The target was a thioesterase from Alphaproteobacteria.

Target sequence: MSDMRETFRGIVLPGQCDHFGHLNVRYYAHFFDDGAFHLWSLFGYSLRDMRAQGFHTVVAHTATDYLRELIAGDLFVIRGAFIHLGTKSVRYRQEMWHADTGDLHARQEGVEVFFDPDTRAARALPDAVRATIAPHVVRSPAGQNN

Starting minibinder: GRRVYVITLPESLKGGEVEVDADGSTVTVEYERAEISFRERHSFTHDKPLDVESVTAEVDADMILYVDLRTTDGEPGSVSLLLNLN

This is the structural model for those sequences.
């Protein structure tokens, strides 16, 4: 939360909504994907950078909580952070906030696995990636309670 | 109120099943795209308990899942719906 970085801003368009006038699930996913790419880029690891350095990531899992509806004309902000570094994977958290009300509308956690494109196998995080990201890992709010 | 959630399911789930779990104020759908080893979960949380008797789900020929439900001022409950995907 306090070290979450703004990664994306947008507006909900009428064509992105379902027949009840609420932002369709596929567009939440679209915007969160955009946010995740921007999160990587903030640390110097855009998709272009990853290709140049000979690795890539794939998303293995996402879990998205939809807490409040967004409707056409709503402005939103996505904030993101890495929250855990594994041996071959990272976990990230993203939050979608209403820009005017300050309400949390959705949040997502995702897991990305590192791959070597030549061997097509999972690989350990490159040392440079780990060193760059580790100081900025944001832990979830301390209470798992309650 | 009434809510309808629309989720496009991956074609790879054809011939299988999907479960829609409603519990308390949250309805959850989870599935895996086995061909790419990718899992995805969607949880929709409401400001009131779900009316579990109102929860319906269906999948059309285009693999679009429709989850239809209402909230209630009554007691929370739970229901699970299992849909065959053909």
């Amino acid at each position: 939360m306090s070290d979450m970085r703004e990664t994306f801003r947008g507006i909900v368009l009428p064509g992105q909504c379902d027949h009840f006038g609420h932002l369709n699930v596929r567009y939440y996913a679209h915007f969160f994907d955009d946010g995740a790419f921007h999160l990587w880029s903030l640390f110097g690891y855009s998709l272009r950078d990853m290709r140049a350095q000979g690795f890539h990531t794939v998303v293995a899992h996402t879990a998205t909580d939809y807490l409040r509806e967004l409707i056409a004309g709503d402005l939103f902000v996505i904030r993101g952070a890495f929250i855990h570094l594994g041996t071959k994977s990272v976990r990230y958290r993203q939050e979608m906030w209403h820009a005017d009300t300050g309400d949390l509308h959705a949040r997502q956690e995702g897991v990305e696995v590192f791959f070597d494109p030549d061997t097509r196998a999972a690989r350990a995080l490159p040392d440079a990636v780990r060193a760059t990201i580790a100081p900025h890992v944001v832990r979830s709010p301390a209470g798992q309670n309650n | 109120g009434r809510r309808v959630y629309v989720i496009t399911l991956p074609e790879s789930l054809k011939g299988g099943e999907v479960e829609v779990d409603a519990d308390g104020s949250t309805v959850t759908v989870e599935y895996e795209r086995a061909e790419i080893s990718f899992r995805e979960r969607h949880s929709f949380t409401h400001d009131k308990p779900l009316d579990v008797e109102s929860v319906t789900a269906e999948v059309d020929a285009d693999m679009i899942l429709y989850v239809d439900l209402r909230t209630t001022d009554g007691e929370p409950g739970s229901v699970s719906l299992l849909l065959n995907l053909n």

All structures and binding effects here were predicted by a computer model, and none was measured.

## Mutant 1: H to E at position 42

The binder's H42, on strand 4, rested against target V25 and Y66 and hydrogen bonded to Y66. With glutamate there, the mutant was predicted to bind worse, and the starting design remained the running best. The model could not place the mutant reliably, but a flexible, charged side chain was probably a poor substitute for a compact ring that both packed and hydrogen bonded.

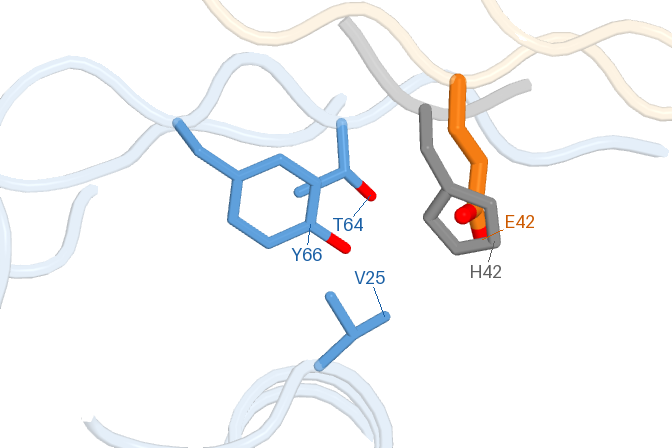
H to E at position 42, overlaid on the earlier pose, with the old side chain in gray, the new one in orange and target V25, T64 and Y66 in blue. The close-ups each come from a single predicted structure, whose polar contacts are dashed; a bond that most other predictions lack is treated as absent in the text.

## Mutant 2: R to K at position 3

On strand 1, binder R3 formed a salt bridge with target E69. Lysine left predicted binding about the same, and the edit was not kept. K3 made the same bridge, which suggests that the positive charge mattered more than the group carrying it.

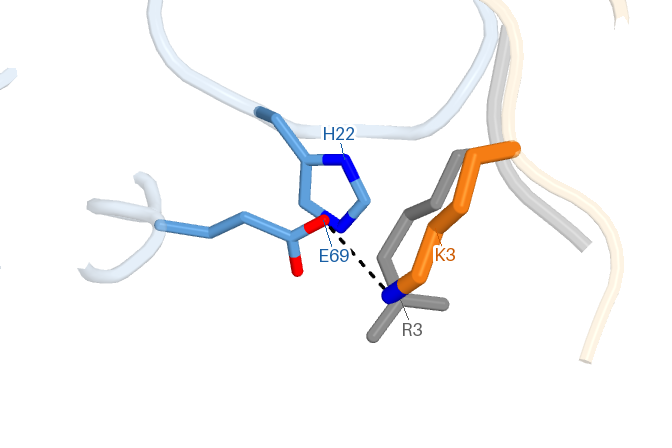
R to K at position 3, with target H22 and E69.

## Mutant 3: E to R at position 40

Binder E40, on strand 4, only grazed target T62. The arginine mutant scored below the running best and was dropped. It had no dependable docked structure, and so light a contact does not explain the loss. Placing a third arginine between binder R39 and R41 may have been unfavorable.

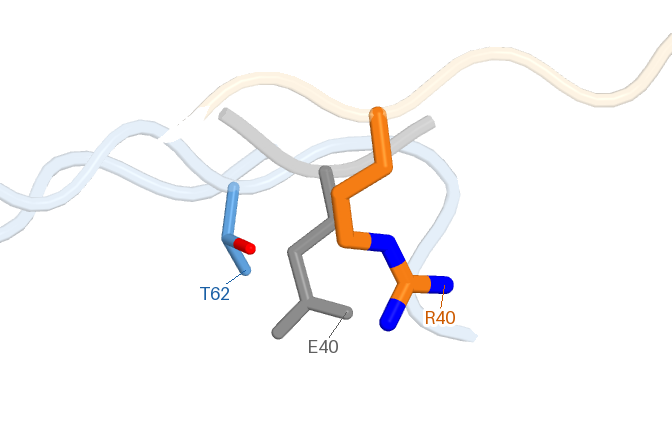
E to R at position 40, overlaid on the earlier pose beside target T62.

## Mutant 4: S to Y at position 43

The backbone of binder S43, on strand 4, hydrogen bonded to the backbones of target T64 and Y66, as neighboring strands do in a β-sheet. Tyrosine had a strongly negative predicted effect, so serine stayed. No clear binding mode emerged. Paired strands have to lie close together, and the bulky ring may have prevented that.

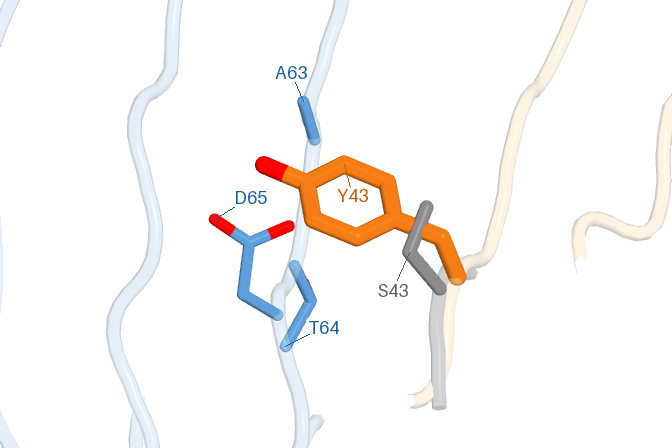
S to Y at position 43, set on the earlier pose with target A63, T64 and D65.

## Mutant 5: H to W at position 42

This edit put a larger ring where binder H42 touched target V25 and hydrogen bonded to Y66. Predicted binding was weaker, leaving the running best unchanged. The mutant's position on the target was uncertain. Taken with the glutamate result, this suggested that the site depended on histidine's particular size and polar atoms, and that aromaticity alone was not enough.

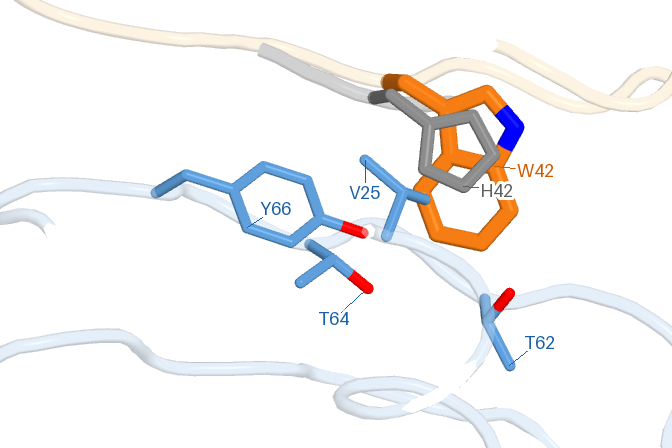
H to W at position 42, superimposed on the earlier pose with target V25, T62, T64 and Y66.

## Mutant 6: T to D at position 8

Binder T8, on strand 1, made only glancing contact with target R26. The aspartate mutant was predicted to bind far better and became the running best. D8 formed a salt bridge with R26. The likely reason for the gain was that a neutral side chain near a positive one had become its charge partner, adding an anchor outside the strand 4 pairing.

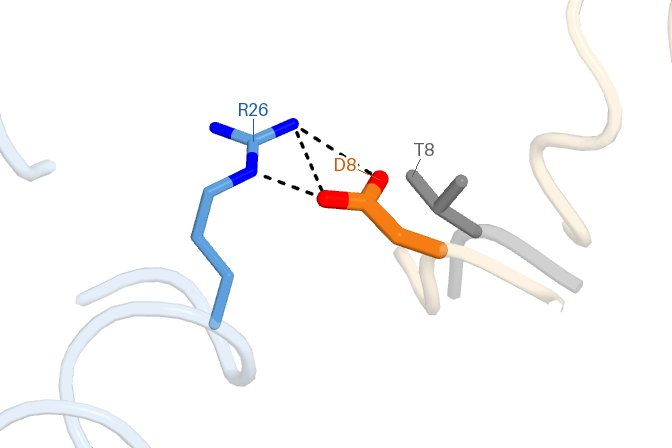
T to D at position 8, with target R26.

## Mutant 7: D to W at position 8

Tryptophan replaced the binder's new D8, the salt bridge partner of target R26. This mutant scored far below the running best and was discarded. The model found no convincing way to dock it. Tryptophan can stack against arginine, but here it apparently could not make up for the lost charge, and its bulk may have added a penalty.

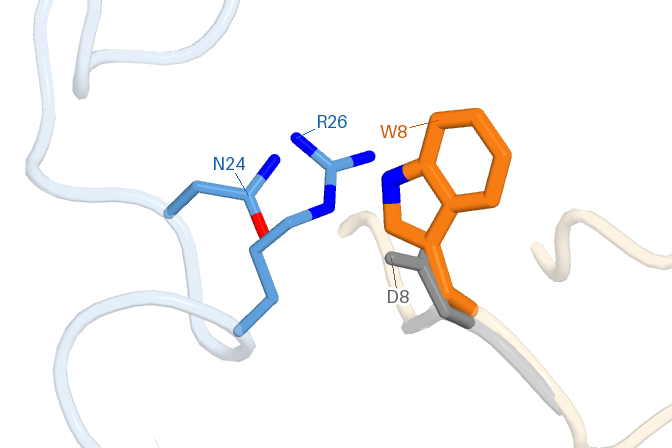
D to W at position 8, laid over the earlier pose with target N24 and R26.

## Mutant 8: D to Q at position 8

Here binder D8, with its bridge to target R26, was exchanged for a polar but neutral glutamine. The predicted effect was negative, and D8 was retained. Q8 held no consistent contact with the target. With threonine, tryptophan and glutamine all below aspartate, negative charge was the simplest explanation for the preference.

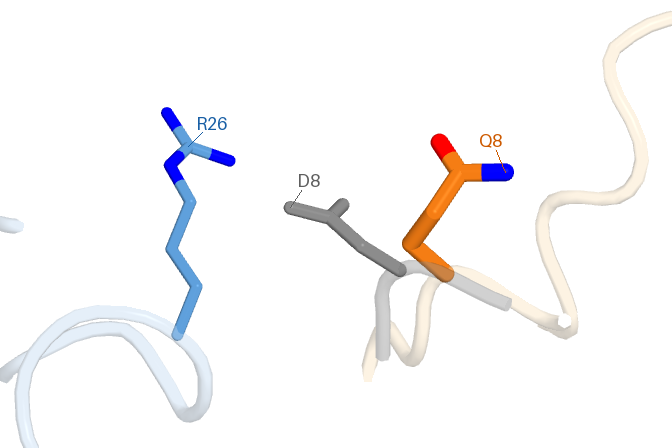
D to Q at position 8, with target R26.

## Mutant 9: S to Y at position 43

Tyrosine again replaced binder S43, which paired through its backbone with target T64 and Y66, this time in the design carrying D8. Predicted binding was far weaker, and the edit was rejected. Once more the complex could not be modelled with confidence. The salt bridge on strand 1 apparently did not offset the cost of a large ring on this part of strand 4.

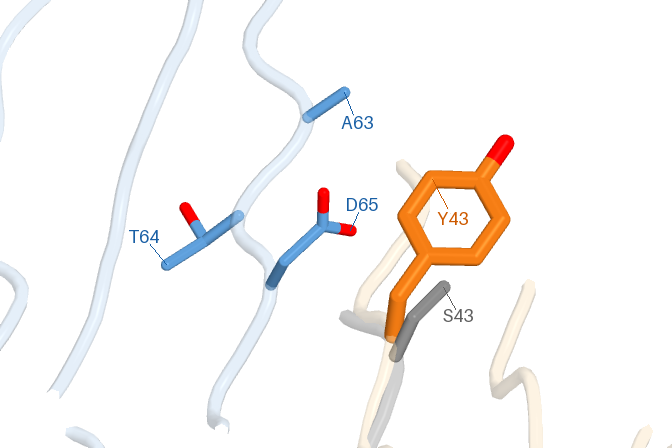
S to Y at position 43, overlaid on the earlier pose near target A63, T64 and D65.

## Mutant 10: S to N at position 37

Binder S37 sat in the loop leading into strand 4 and just brushed target A60. With asparagine, the mutant scored above the running best and took its place. N37 itself touched target A60 and V113 only lightly, but nearby binder R39 gained a hydrogen bond to target H61. The benefit may therefore have been indirect, with the loop settling the start of the strand against the target.

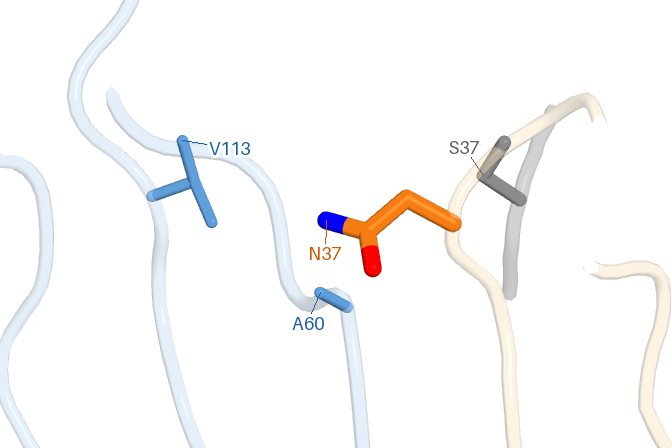
S to N at position 37, with target A60 and V113.

## Mutant 11: F to Y at position 44

Binder F44, on strand 4, nestled against target V25 and Y66, and tyrosine added just a hydroxyl to its ring. The mutant was predicted to bind far worse, so F44 stayed. Y44 kept the contact with Y66 but lost V25, and the binder shifted. Hydrogen bonds from binder R39 to target H61 and from binder E40 to target T62 disappeared, as did the backbone pairing of binder T45 with target Y66. The hydroxyl probably did not fit this nonpolar spot, and accommodating it disturbed much of the strand.

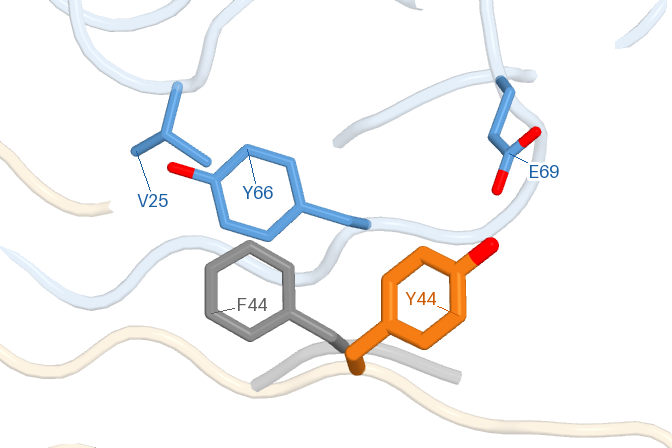
F to Y at position 44, with target V25, Y66 and E69.

## Mutant 12: R to T at position 2

In the running best, binder R2 on strand 1 lay against target F20. Threonine made predicted binding much weaker and was not carried forward. No trustworthy pose was available to inspect. Arginine's long chain and flat guanidinium group can both cover an aromatic ring, and threonine was probably too short to do so.

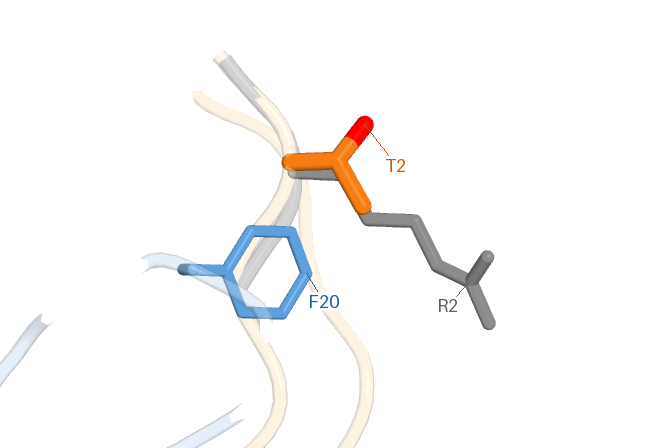
R to T at position 2, set on the earlier pose beside target F20.

## Mutant 13: R to P at position 41

In the middle of strand 4, binder R41 made backbone hydrogen bonds with target T62 and T64 and leaned on A63. The predicted effect of proline was strongly negative, and the running best stood. The model did not settle on a bound arrangement. Proline lacks a backbone NH and tends to distort β-strands, so it most likely broke the pairing at its center.

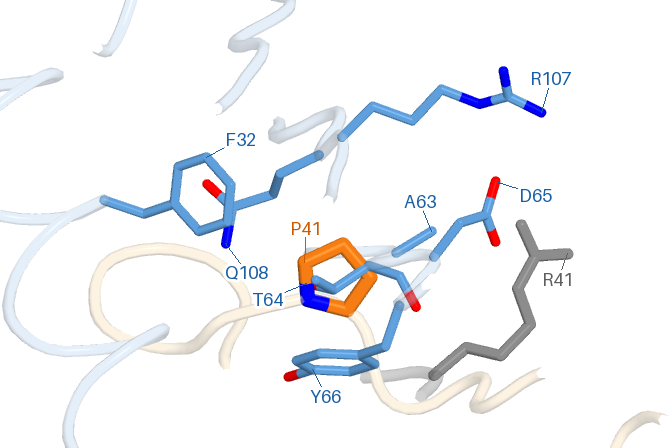
R to P at position 41, overlaid on the earlier pose with target residues including A63, T64, D65 and Y66.

## Mutant 14: N to D at position 37

Binder N37, lightly touching target A60 and V113, was changed to an acid of nearly the same shape. This scored far below the running best, so asparagine was kept. D37 had no lasting contact with the target, and the binder moved. Since size hardly changed, the likely cause was the negative charge near nonpolar residues or the loss of the amide's hydrogen bond donor.

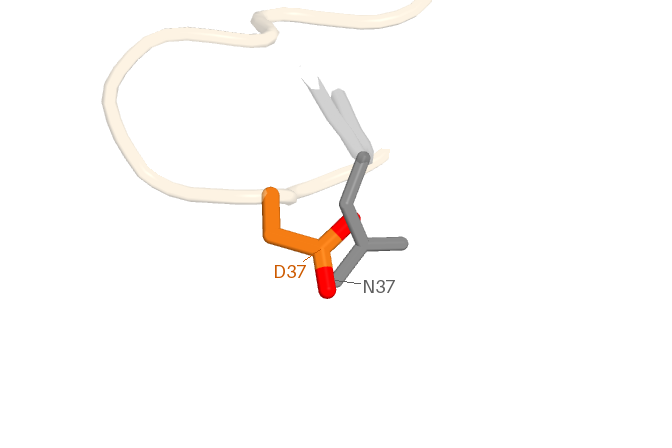
N to D at position 37, with the old binder laid onto the new pose and no target residue near enough to draw.

## Mutant 15: F to L at position 44

Leucine offered a smaller hydrophobic side chain where binder F44 met target V25 and Y66. Predicted binding was far weaker, and the edit was dropped. The mutant could not be placed with any certainty. Given the tyrosine result too, the site seemed to need both the broad, flat face of phenylalanine and its nonpolar tip.

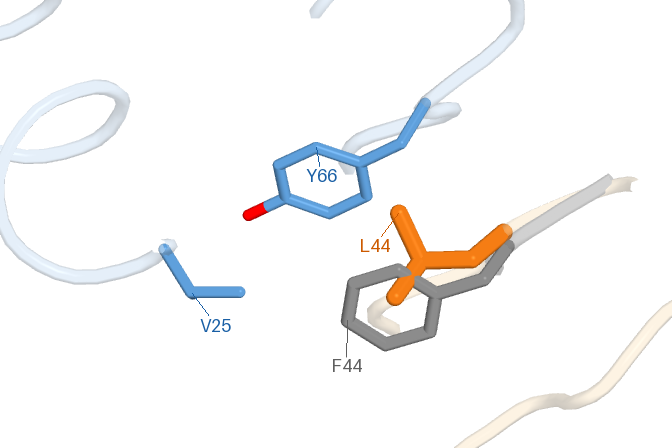
F to L at position 44, superimposed on the earlier pose with target V25 and Y66.

## Mutant 16: R to Y at position 39

Binder R39, on strand 4, paired with the backbones of target A60 and T62, and it both packed against and hydrogen bonded to target H61. The tyrosine mutant was predicted to bind better and became the running best. Y39 preserved the backbone pairing and the packing, though not the hydrogen bonds to H61. A rigid aromatic ring may have suited the histidine better than a flexible arginine did, and tyrosine's preference for β-strands could also have helped.

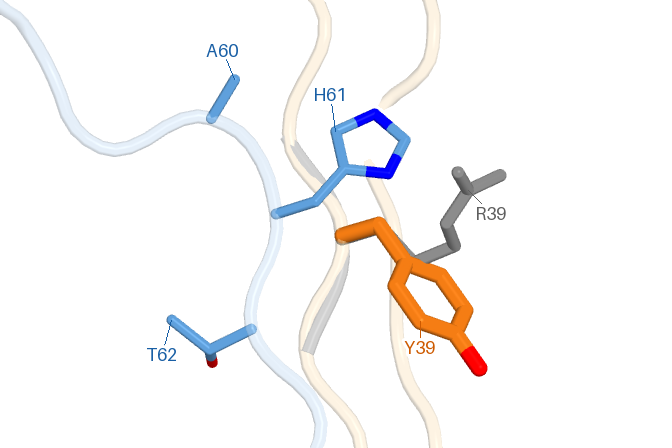
R to Y at position 39, with target A60, H61 and T62.

## Mutant 17: H to W at position 42

Tryptophan was tried again in place of binder H42, which in the running best lay against target Y66 and hydrogen bonded to it. The mutant scored far below that design and was not kept. Its binding mode was unresolved. As before, the larger ring probably could not reproduce histidine's fit beside Y66.

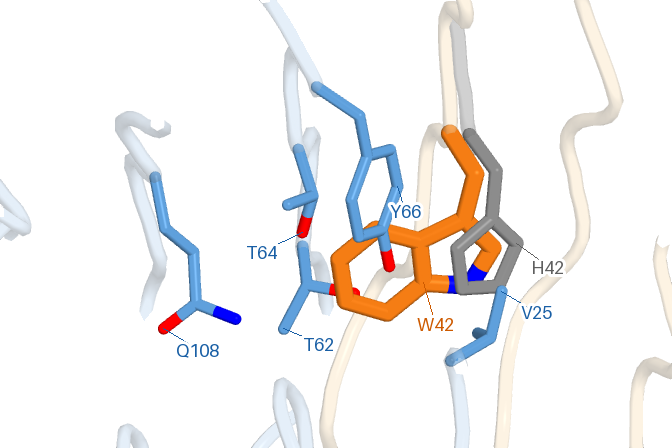
H to W at position 42, laid over the earlier pose with target V25, T62, T64, Y66 and Q108.

## The overall best and what the predictions favored

Mutant 16 ranked highest and was predicted to bind far better than the start. It carried three edits: T to D at position 8, S to N at position 37 and R to Y at position 39.

Final sequence: GRRVYVIDLPESLKGGEVEVDADGSTVTVEYERAEINFYERHSFTHDKPLDVESVTAEVDADMILYVDLRTTDGEPGSVSLLLNLN

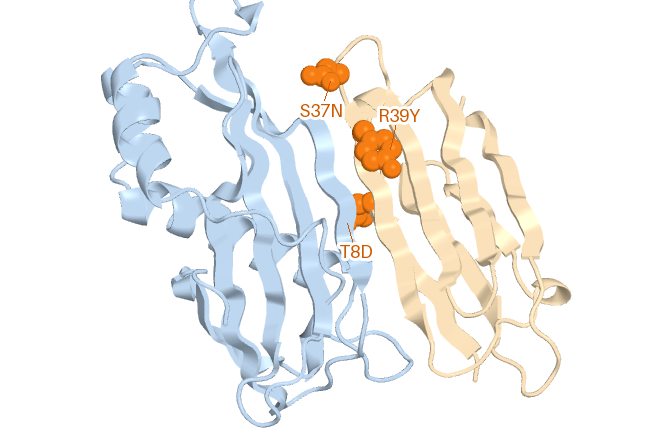
The whole final complex, with the target in pale blue, the binder in pale orange and the side chains that differ from the start as orange spheres.

The predictions favored a binder that laid a strand alongside target A60 to Y66, paired through the backbones of binder Y39, R41, S43 and T45. Along that strand, the preferred side chains were tyrosine at 39 against target H61, histidine at 42 against target Y66, a small serine at 43 and phenylalanine at 44 against target V25 and Y66. In the final model, binder E40 also hydrogen bonded to target T62, and binder R41 formed a salt bridge with target D65. The preceding loop did best with a neutral amide at 37, which in that model hydrogen bonded to target H61.

On binder strand 1, the predictions favored an acid at 8 for target R26 and accepted either arginine or lysine at 3 for target E69. They also favored the long arginine at 2, which joined binder V4 in covering target F20.

The changes to avoid, going by predicted binding, were proline within the paired strand, added bulk at 42 or 43, an acid at 37 or 42, arginine at 40, threonine at 2 and loss of the charge at 8. At position 44, even tyrosine and leucine, normally conservative replacements for phenylalanine, were predicted to bind far worse.